The target, a regulator of ribonuclease activity B domain-containing protein from Pseudomonadota, poses a mixed chemical problem. Its site combines hydrophobic side chains, exposed strand backbone and many acidic groups, which are costly to bury without polar partners.

Target sequence: MITKEQLVDMFAQIRDNTDWDLDGPMVWGYFFTDVSPEKLRETAPLLEAKGYRVIDVFLADKEEVGDPDLWWLHVEKEEVHTPDSLDARNSELYAFAQERQLGAYDGMDVGPLVE

Starting nanobody sequence: QVQLVESGGGVVQPGRSLRLSCAASGFTENIEFMGWYRQAPGKQRELVARIRESGDTTNYADSVKGRFTISRDNSKNTMYLQMNSLKPEDTAVYYCAARQRLYEGIYLEHWGQGTQVTVSS

Numbering is sequential along each chain and follows no antibody scheme. All structures are computational predictions, and all outcomes are calculated from their interfaces rather than measured. Each mutant is made from the current lead, initially the starting nanobody.

## Mutant 1: positions 102 and 108

Histidine in place of Leu102 with lysine in place of Leu108, both in CDR3, is expected to hurt. His102 adds hydrogen bonds to target Asp9 and Gln13, while Lys108 keeps target Ile14 but loses Trp20. The new polar contacts apparently do not make up for two hydrophobic leucines.

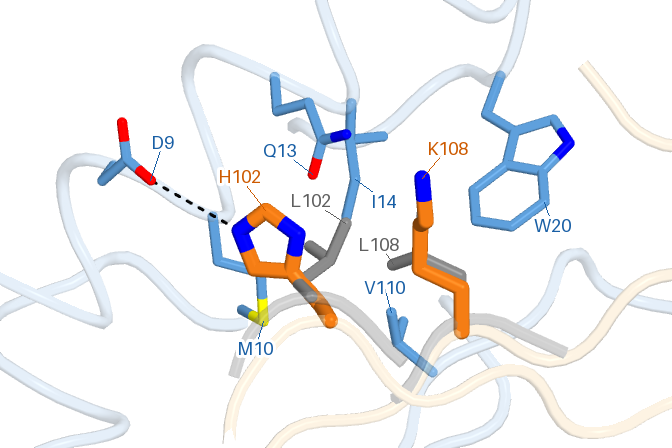
Histidine and lysine in place of Leu102 and Leu108 (old gray, new orange), with target Met10, Ile14 and Trp20 (blue). Here and below, any dashes link polar atoms that lie close in one sampled model; some don't hold up in repeat predictions, and the text doesn't count them.

## Mutant 2: positions 105 and 107

With leucine in place of Gly105 and asparagine in place of Tyr107, the modelled interaction gets far weaker. The original CDR3 residues pair their backbone with the target strand at Met108 and Val110. The mutant cannot be placed reliably, so disruption of this pairing is only a possibility.

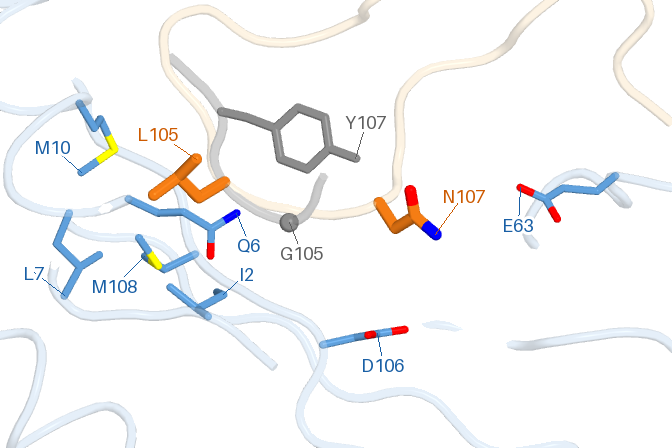
Leucine and asparagine in place of Gly105 and Tyr107, with target Ile2, Met10 and Met108.

## Mutant 3: positions 27 and 105

Leucine in place of Phe27 and tyrosine in place of Gly105 leave the prediction about level. CDR1 position 27 makes no lasting contact either way. Tyr105 keeps the backbone bond to target Met108 and rests against Ile2 and Asp106, so glycine appears dispensable here.

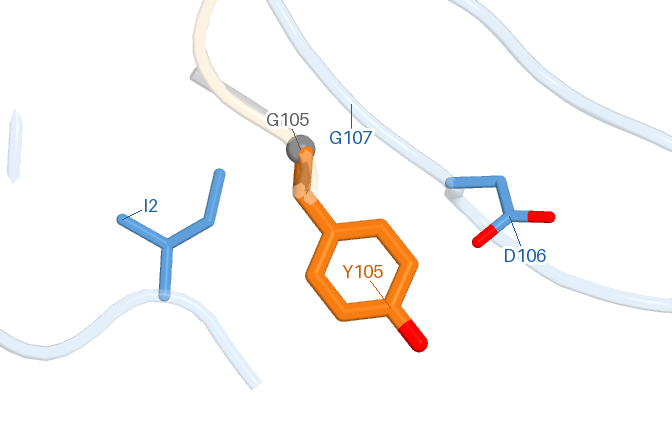
Tyrosine in place of Gly105, with target Ile2, Asp106 and Gly107.

## Mutant 4: position 102

Histidine in place of Leu102, on its own, underperforms in silico. It still meets target Met10 and adds hydrogen bonds to Asp9 and the Met10 backbone. Leucine probably suits the methionine better, and the new bonds may not repay the cost of stripping water from histidine.

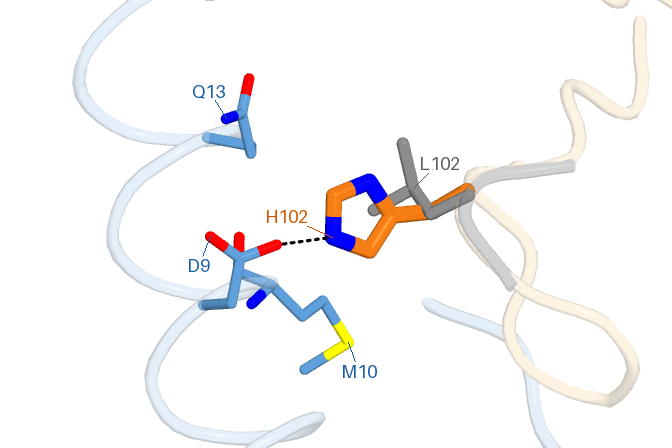
Histidine in place of Leu102, with target Asp9, Met10 and Gln13.

## Mutant 5: positions 33 and 102

Valine in place of Phe33 and proline in place of Leu102 weaken the modelled interaction. CDR1 loses only a marginal contact with target Asp61, but Pro102 leaves target Met10 and merely grazes Gln13. Binder Arg99 and Leu108 also lose target Phe31 and Trp20, respectively, suggesting that CDR3 shifts.

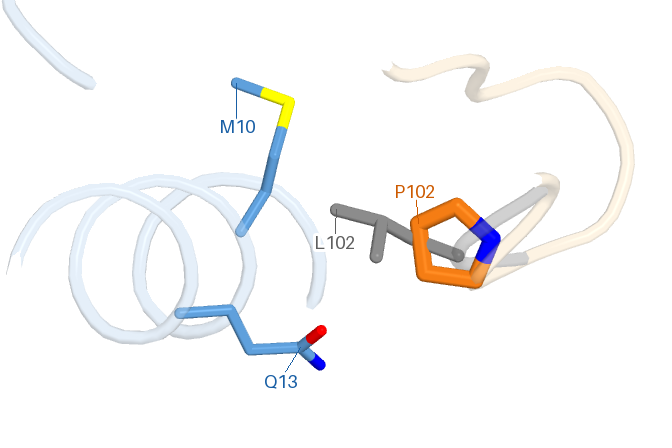
Proline in place of Leu102, with target Met10 and Gln13.

## Mutant 6: position 103

Alanine in place of Tyr103 makes little computed difference. This CDR3 position gives up packing against target Gln6 and Asp9 and a hydrogen bond to Asp9. Those contacts may be worth little, or be offset as binder Ile106 reaches target Met108.

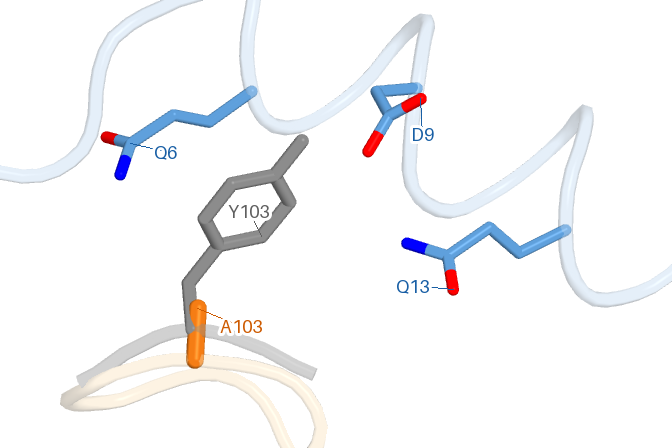
Alanine in place of Tyr103, with target Gln6, Asp9 and Gln13.

## Mutant 7: position 102

Glycine in place of Leu102 is expected to hurt severely. No dependable binding geometry emerges, so contacts cannot explain the loss. Glycine removes the side chain that covered target Met10 and may also loosen the loop.

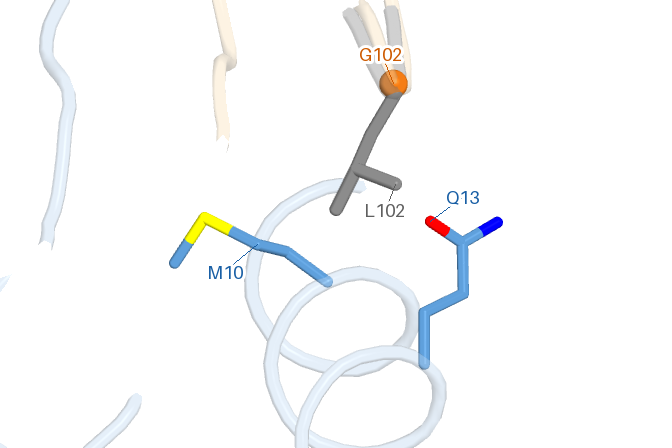
Glycine in place of Leu102, with target Met10 and Gln13.

## Mutant 8: positions 59 and 110

Lysine in place of Asn59 with tryptophan in place of His110 roughly matches the current lead in silico. Lys59 in CDR2 forms a salt bridge with target Asp56, and Trp110 in CDR3 adds target Thr18 while keeping Trp20. These extra contacts bring no evident benefit.

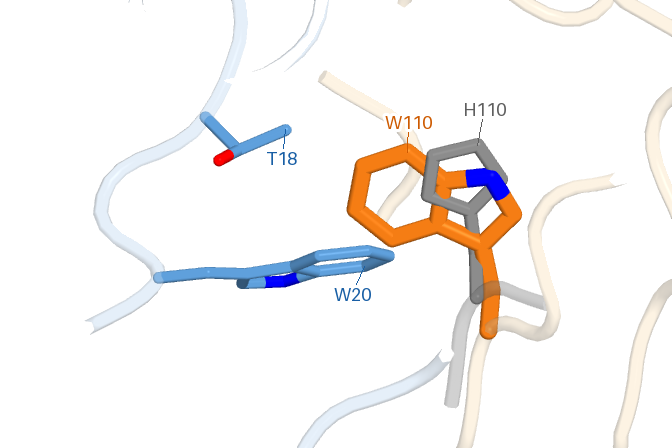
Tryptophan in place of His110, with target Thr18 and Trp20.

## Mutant 9: positions 57 and 103

With serine in place of Thr57 and leucine in place of Tyr103, the modelled interaction holds steady. Ser57 in CDR2 gains a hydrogen bond to target Asp61. Leu103 trades the bond to target Asp9 for contact with Met10, again suggesting a tolerant position.

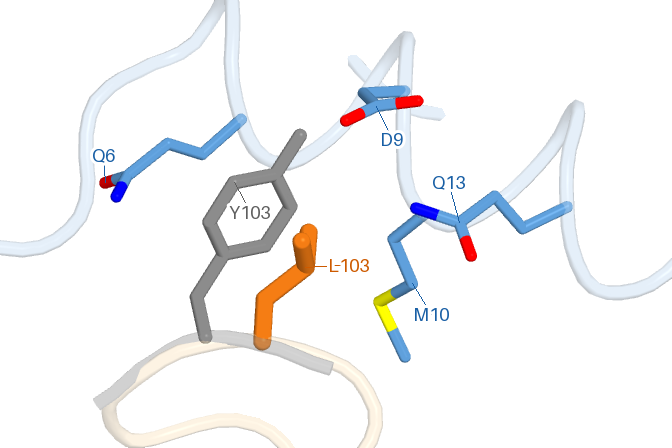
Leucine in place of Tyr103, with target Gln6, Asp9 and Met10.

## Mutant 10: positions 54 and 106

Arginine in place of Ser54 with leucine in place of Ile106 outperforms in silico, and this mutant becomes the current lead. Arg54 gives a previously unengaged CDR2 position a salt bridge to target Glu63. In CDR3, Leu106 keeps target Gln6 and Met10 and exchanges Ile2 for Leu7 and Met108. Charge pairing, a better fit between helix and strand, or both could be responsible.

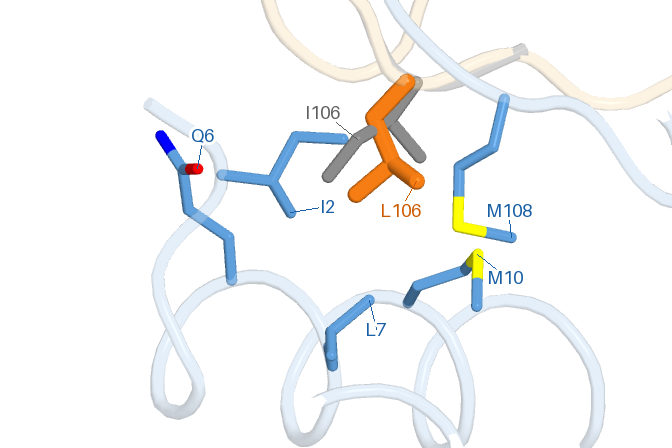
Leucine in place of Ile106, with target Leu7, Met10 and Met108.

## Mutant 11: positions 103 and 107

Histidine in place of Tyr103 and leucine in place of Tyr107 are together expected to hurt. Both positions keep their hydrogen bonds, but Leu107 lacks tyrosine's contact with target Asp109. Binder Leu106 and Leu108 lose target Met10, and binder His110 loses target Trp20, so poorer packing nearby is a plausible cause.

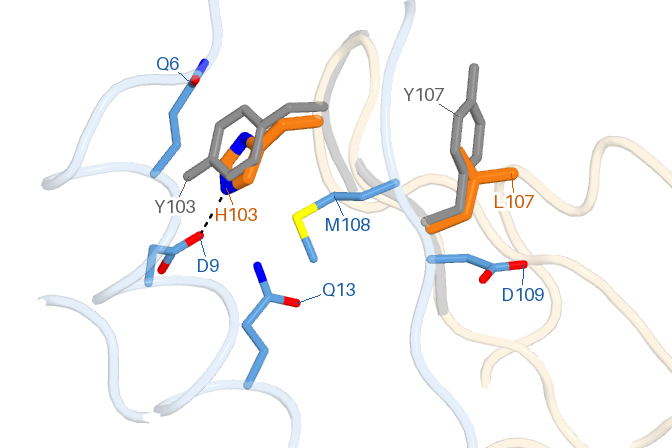
Histidine and leucine in place of Tyr103 and Tyr107, with target Asp9, Met108 and Asp109.

## Mutant 12: positions 52 and 55

With phenylalanine in place of Arg52 and aspartate in place of Gly55, the modelled interaction gets stronger, and both CDR2 replacements are kept. Arg52 only skimmed the target's acidic loop, whereas Phe52 lies against target Phe58, Ala60 and Asp61. Asp55 gains a hydrogen bond to the target Lys62 backbone despite the like charge of Asp61, and binder Arg50 pairs with target Asp56. Neither replacement can be credited alone.

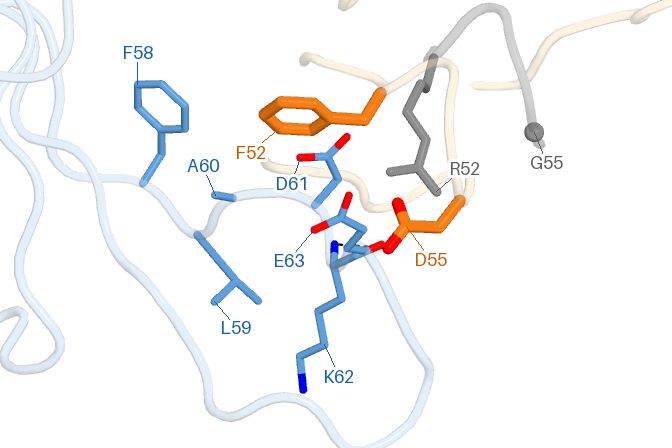
Phenylalanine and aspartate in place of Arg52 and Gly55, with target Phe58, Ala60, Asp61 and Lys62.

## Mutant 13: position 107

Glycine in place of Tyr107 is expected to help and is carried forward. The backbone bonds to target Met108 and Val110 persist, while the ring that lay on Asp109 is gone. Binder Arg99 now forms a salt bridge with that aspartate and a hydrogen bond to the target Met108 backbone, probably because it has room to approach.

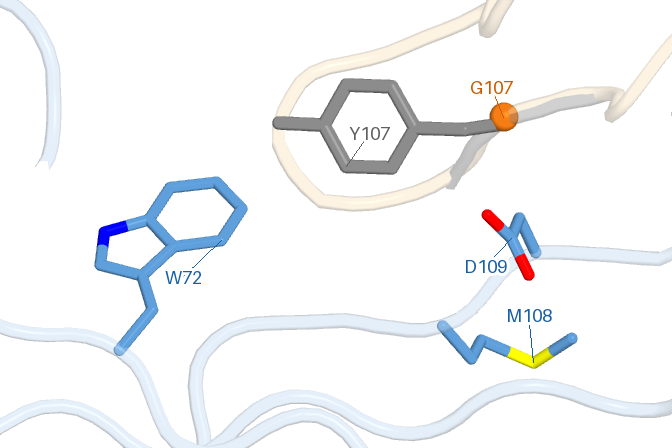
Glycine in place of Tyr107, with target Trp72, Met108 and Asp109.

## Mutant 14: position 52

Aspartate in place of Phe52 is about neutral in silico. It gives up target Phe58 and Ala60 but hydrogen-bonds to the Asp61 backbone. Binder Phe33 takes over both lost contacts, which may explain the tolerance. The current lead keeps Phe52.

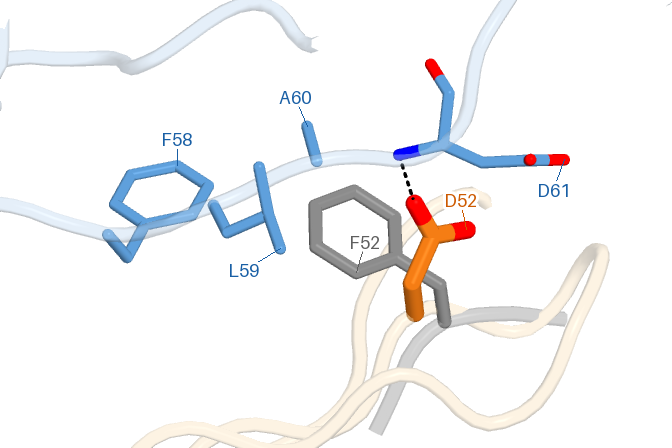
Aspartate in place of Phe52, with target Phe58, Ala60 and Asp61.

## Mutant 15: positions 52 and 106

Tyrosine in place of Phe52 with phenylalanine in place of Leu106 underperforms in silico. Tyr52 retains its packing and adds a hydrogen bond to target Trp72. Phe106 leaves target Gln6 and Leu7 and reaches Ile14, Trp28 and Val110. Its ring may be too bulky there, although the two replacements are not tested separately.

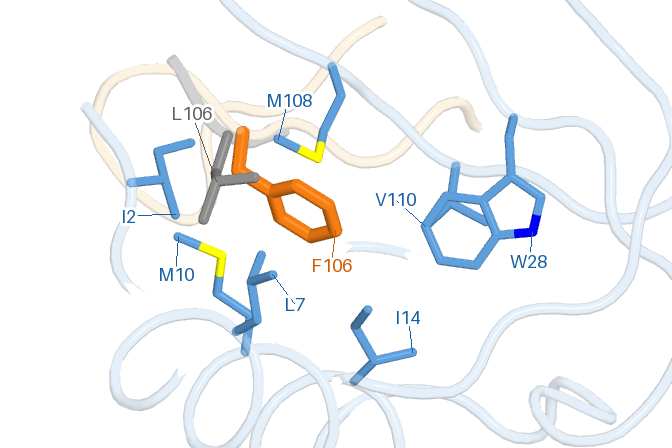
Phenylalanine in place of Leu106, with target Met10, Ile14, Trp28 and Val110.

## Mutant 16: position 55

Glutamate in place of Asp55 leaves the modelled interaction much as it was. The bond to the target Lys62 backbone gives way to one with Asp61. Binder Arg54 and Thr57 also gain hydrogen bonds to Asp61, but Arg54 loses its salt bridge there, so the changes may cancel. Asp55 stays.

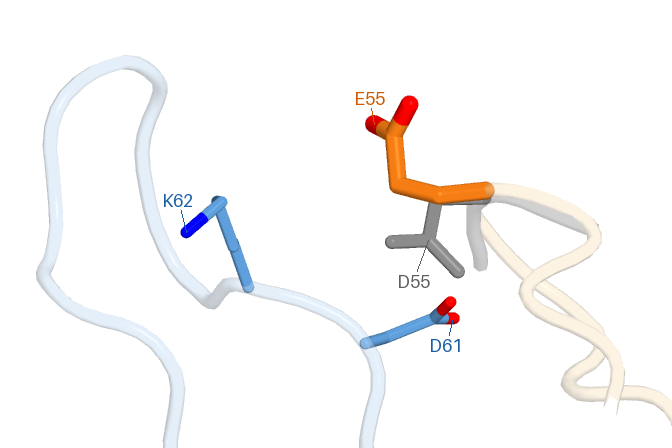
Glutamate in place of Asp55, with target Asp61 and Lys62.

## Mutant 17: position 32

Glutamine in place of Glu32 is expected neither to help nor to hurt. The CDR1 glutamate has no stable partner and glutamine only brushes target Trp72, so this charge seems too peripheral to matter.

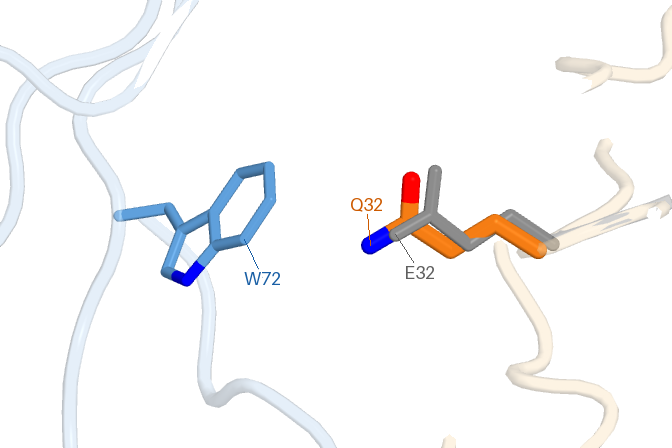
Glutamine in place of Glu32, with target Trp72.

## The resulting design

Mutant 13 is the best overall and far outperforms the starting nanobody in silico, with a confidently predicted interface. It carries Phe52, Arg54, Asp55, Leu106 and Gly107.

Final sequence: QVQLVESGGGVVQPGRSLRLSCAASGFTENIEFMGWYRQAPGKQRELVARIFERDDTTNYADSVKGRFTISRDNSKNTMYLQMNSLKPEDTAVYYCAARQRLYEGLGLEHWGQGTQVTVSS

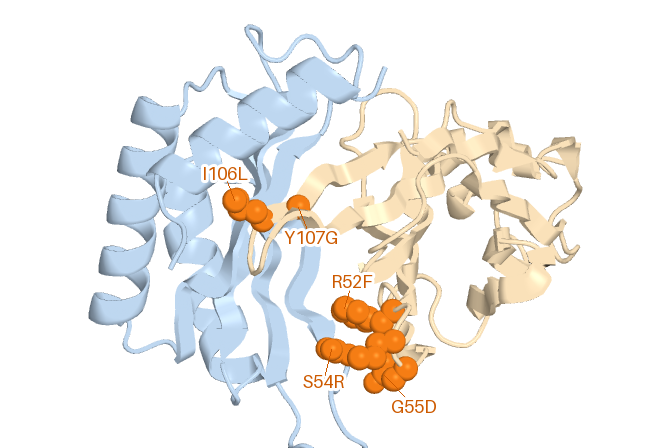
The final complex, with the target pale blue, the binder pale orange and replaced side chains as orange spheres.

## What the predictions favor

The predictions favor a CDR3 whose backbone, at positions 105, 107 and 109, pairs with target Met108 and Val110 while leucines cover the neighboring hydrophobic surface. Leu102 against target Met10 has the clearest support, while the evidence for Leu106 and Leu108 comes from paired replacements. Glycine is favored at 107, apparently letting binder Arg99 reach target Asp109.

In CDR2, the favored arrangement puts an aromatic ring against target Phe58 and Ala60, with arginine and hydrogen-bonding groups along the acidic loop. Binder position 103 accepts alanine, and the charge at 32 matters little. The models argue against histidine, glycine and probably proline at 102, and more tentatively against charge at 108 or an aromatic ring at 106. They give no reason to trade well-fitted hydrophobic packing in CDR3 for extra hydrogen bonds.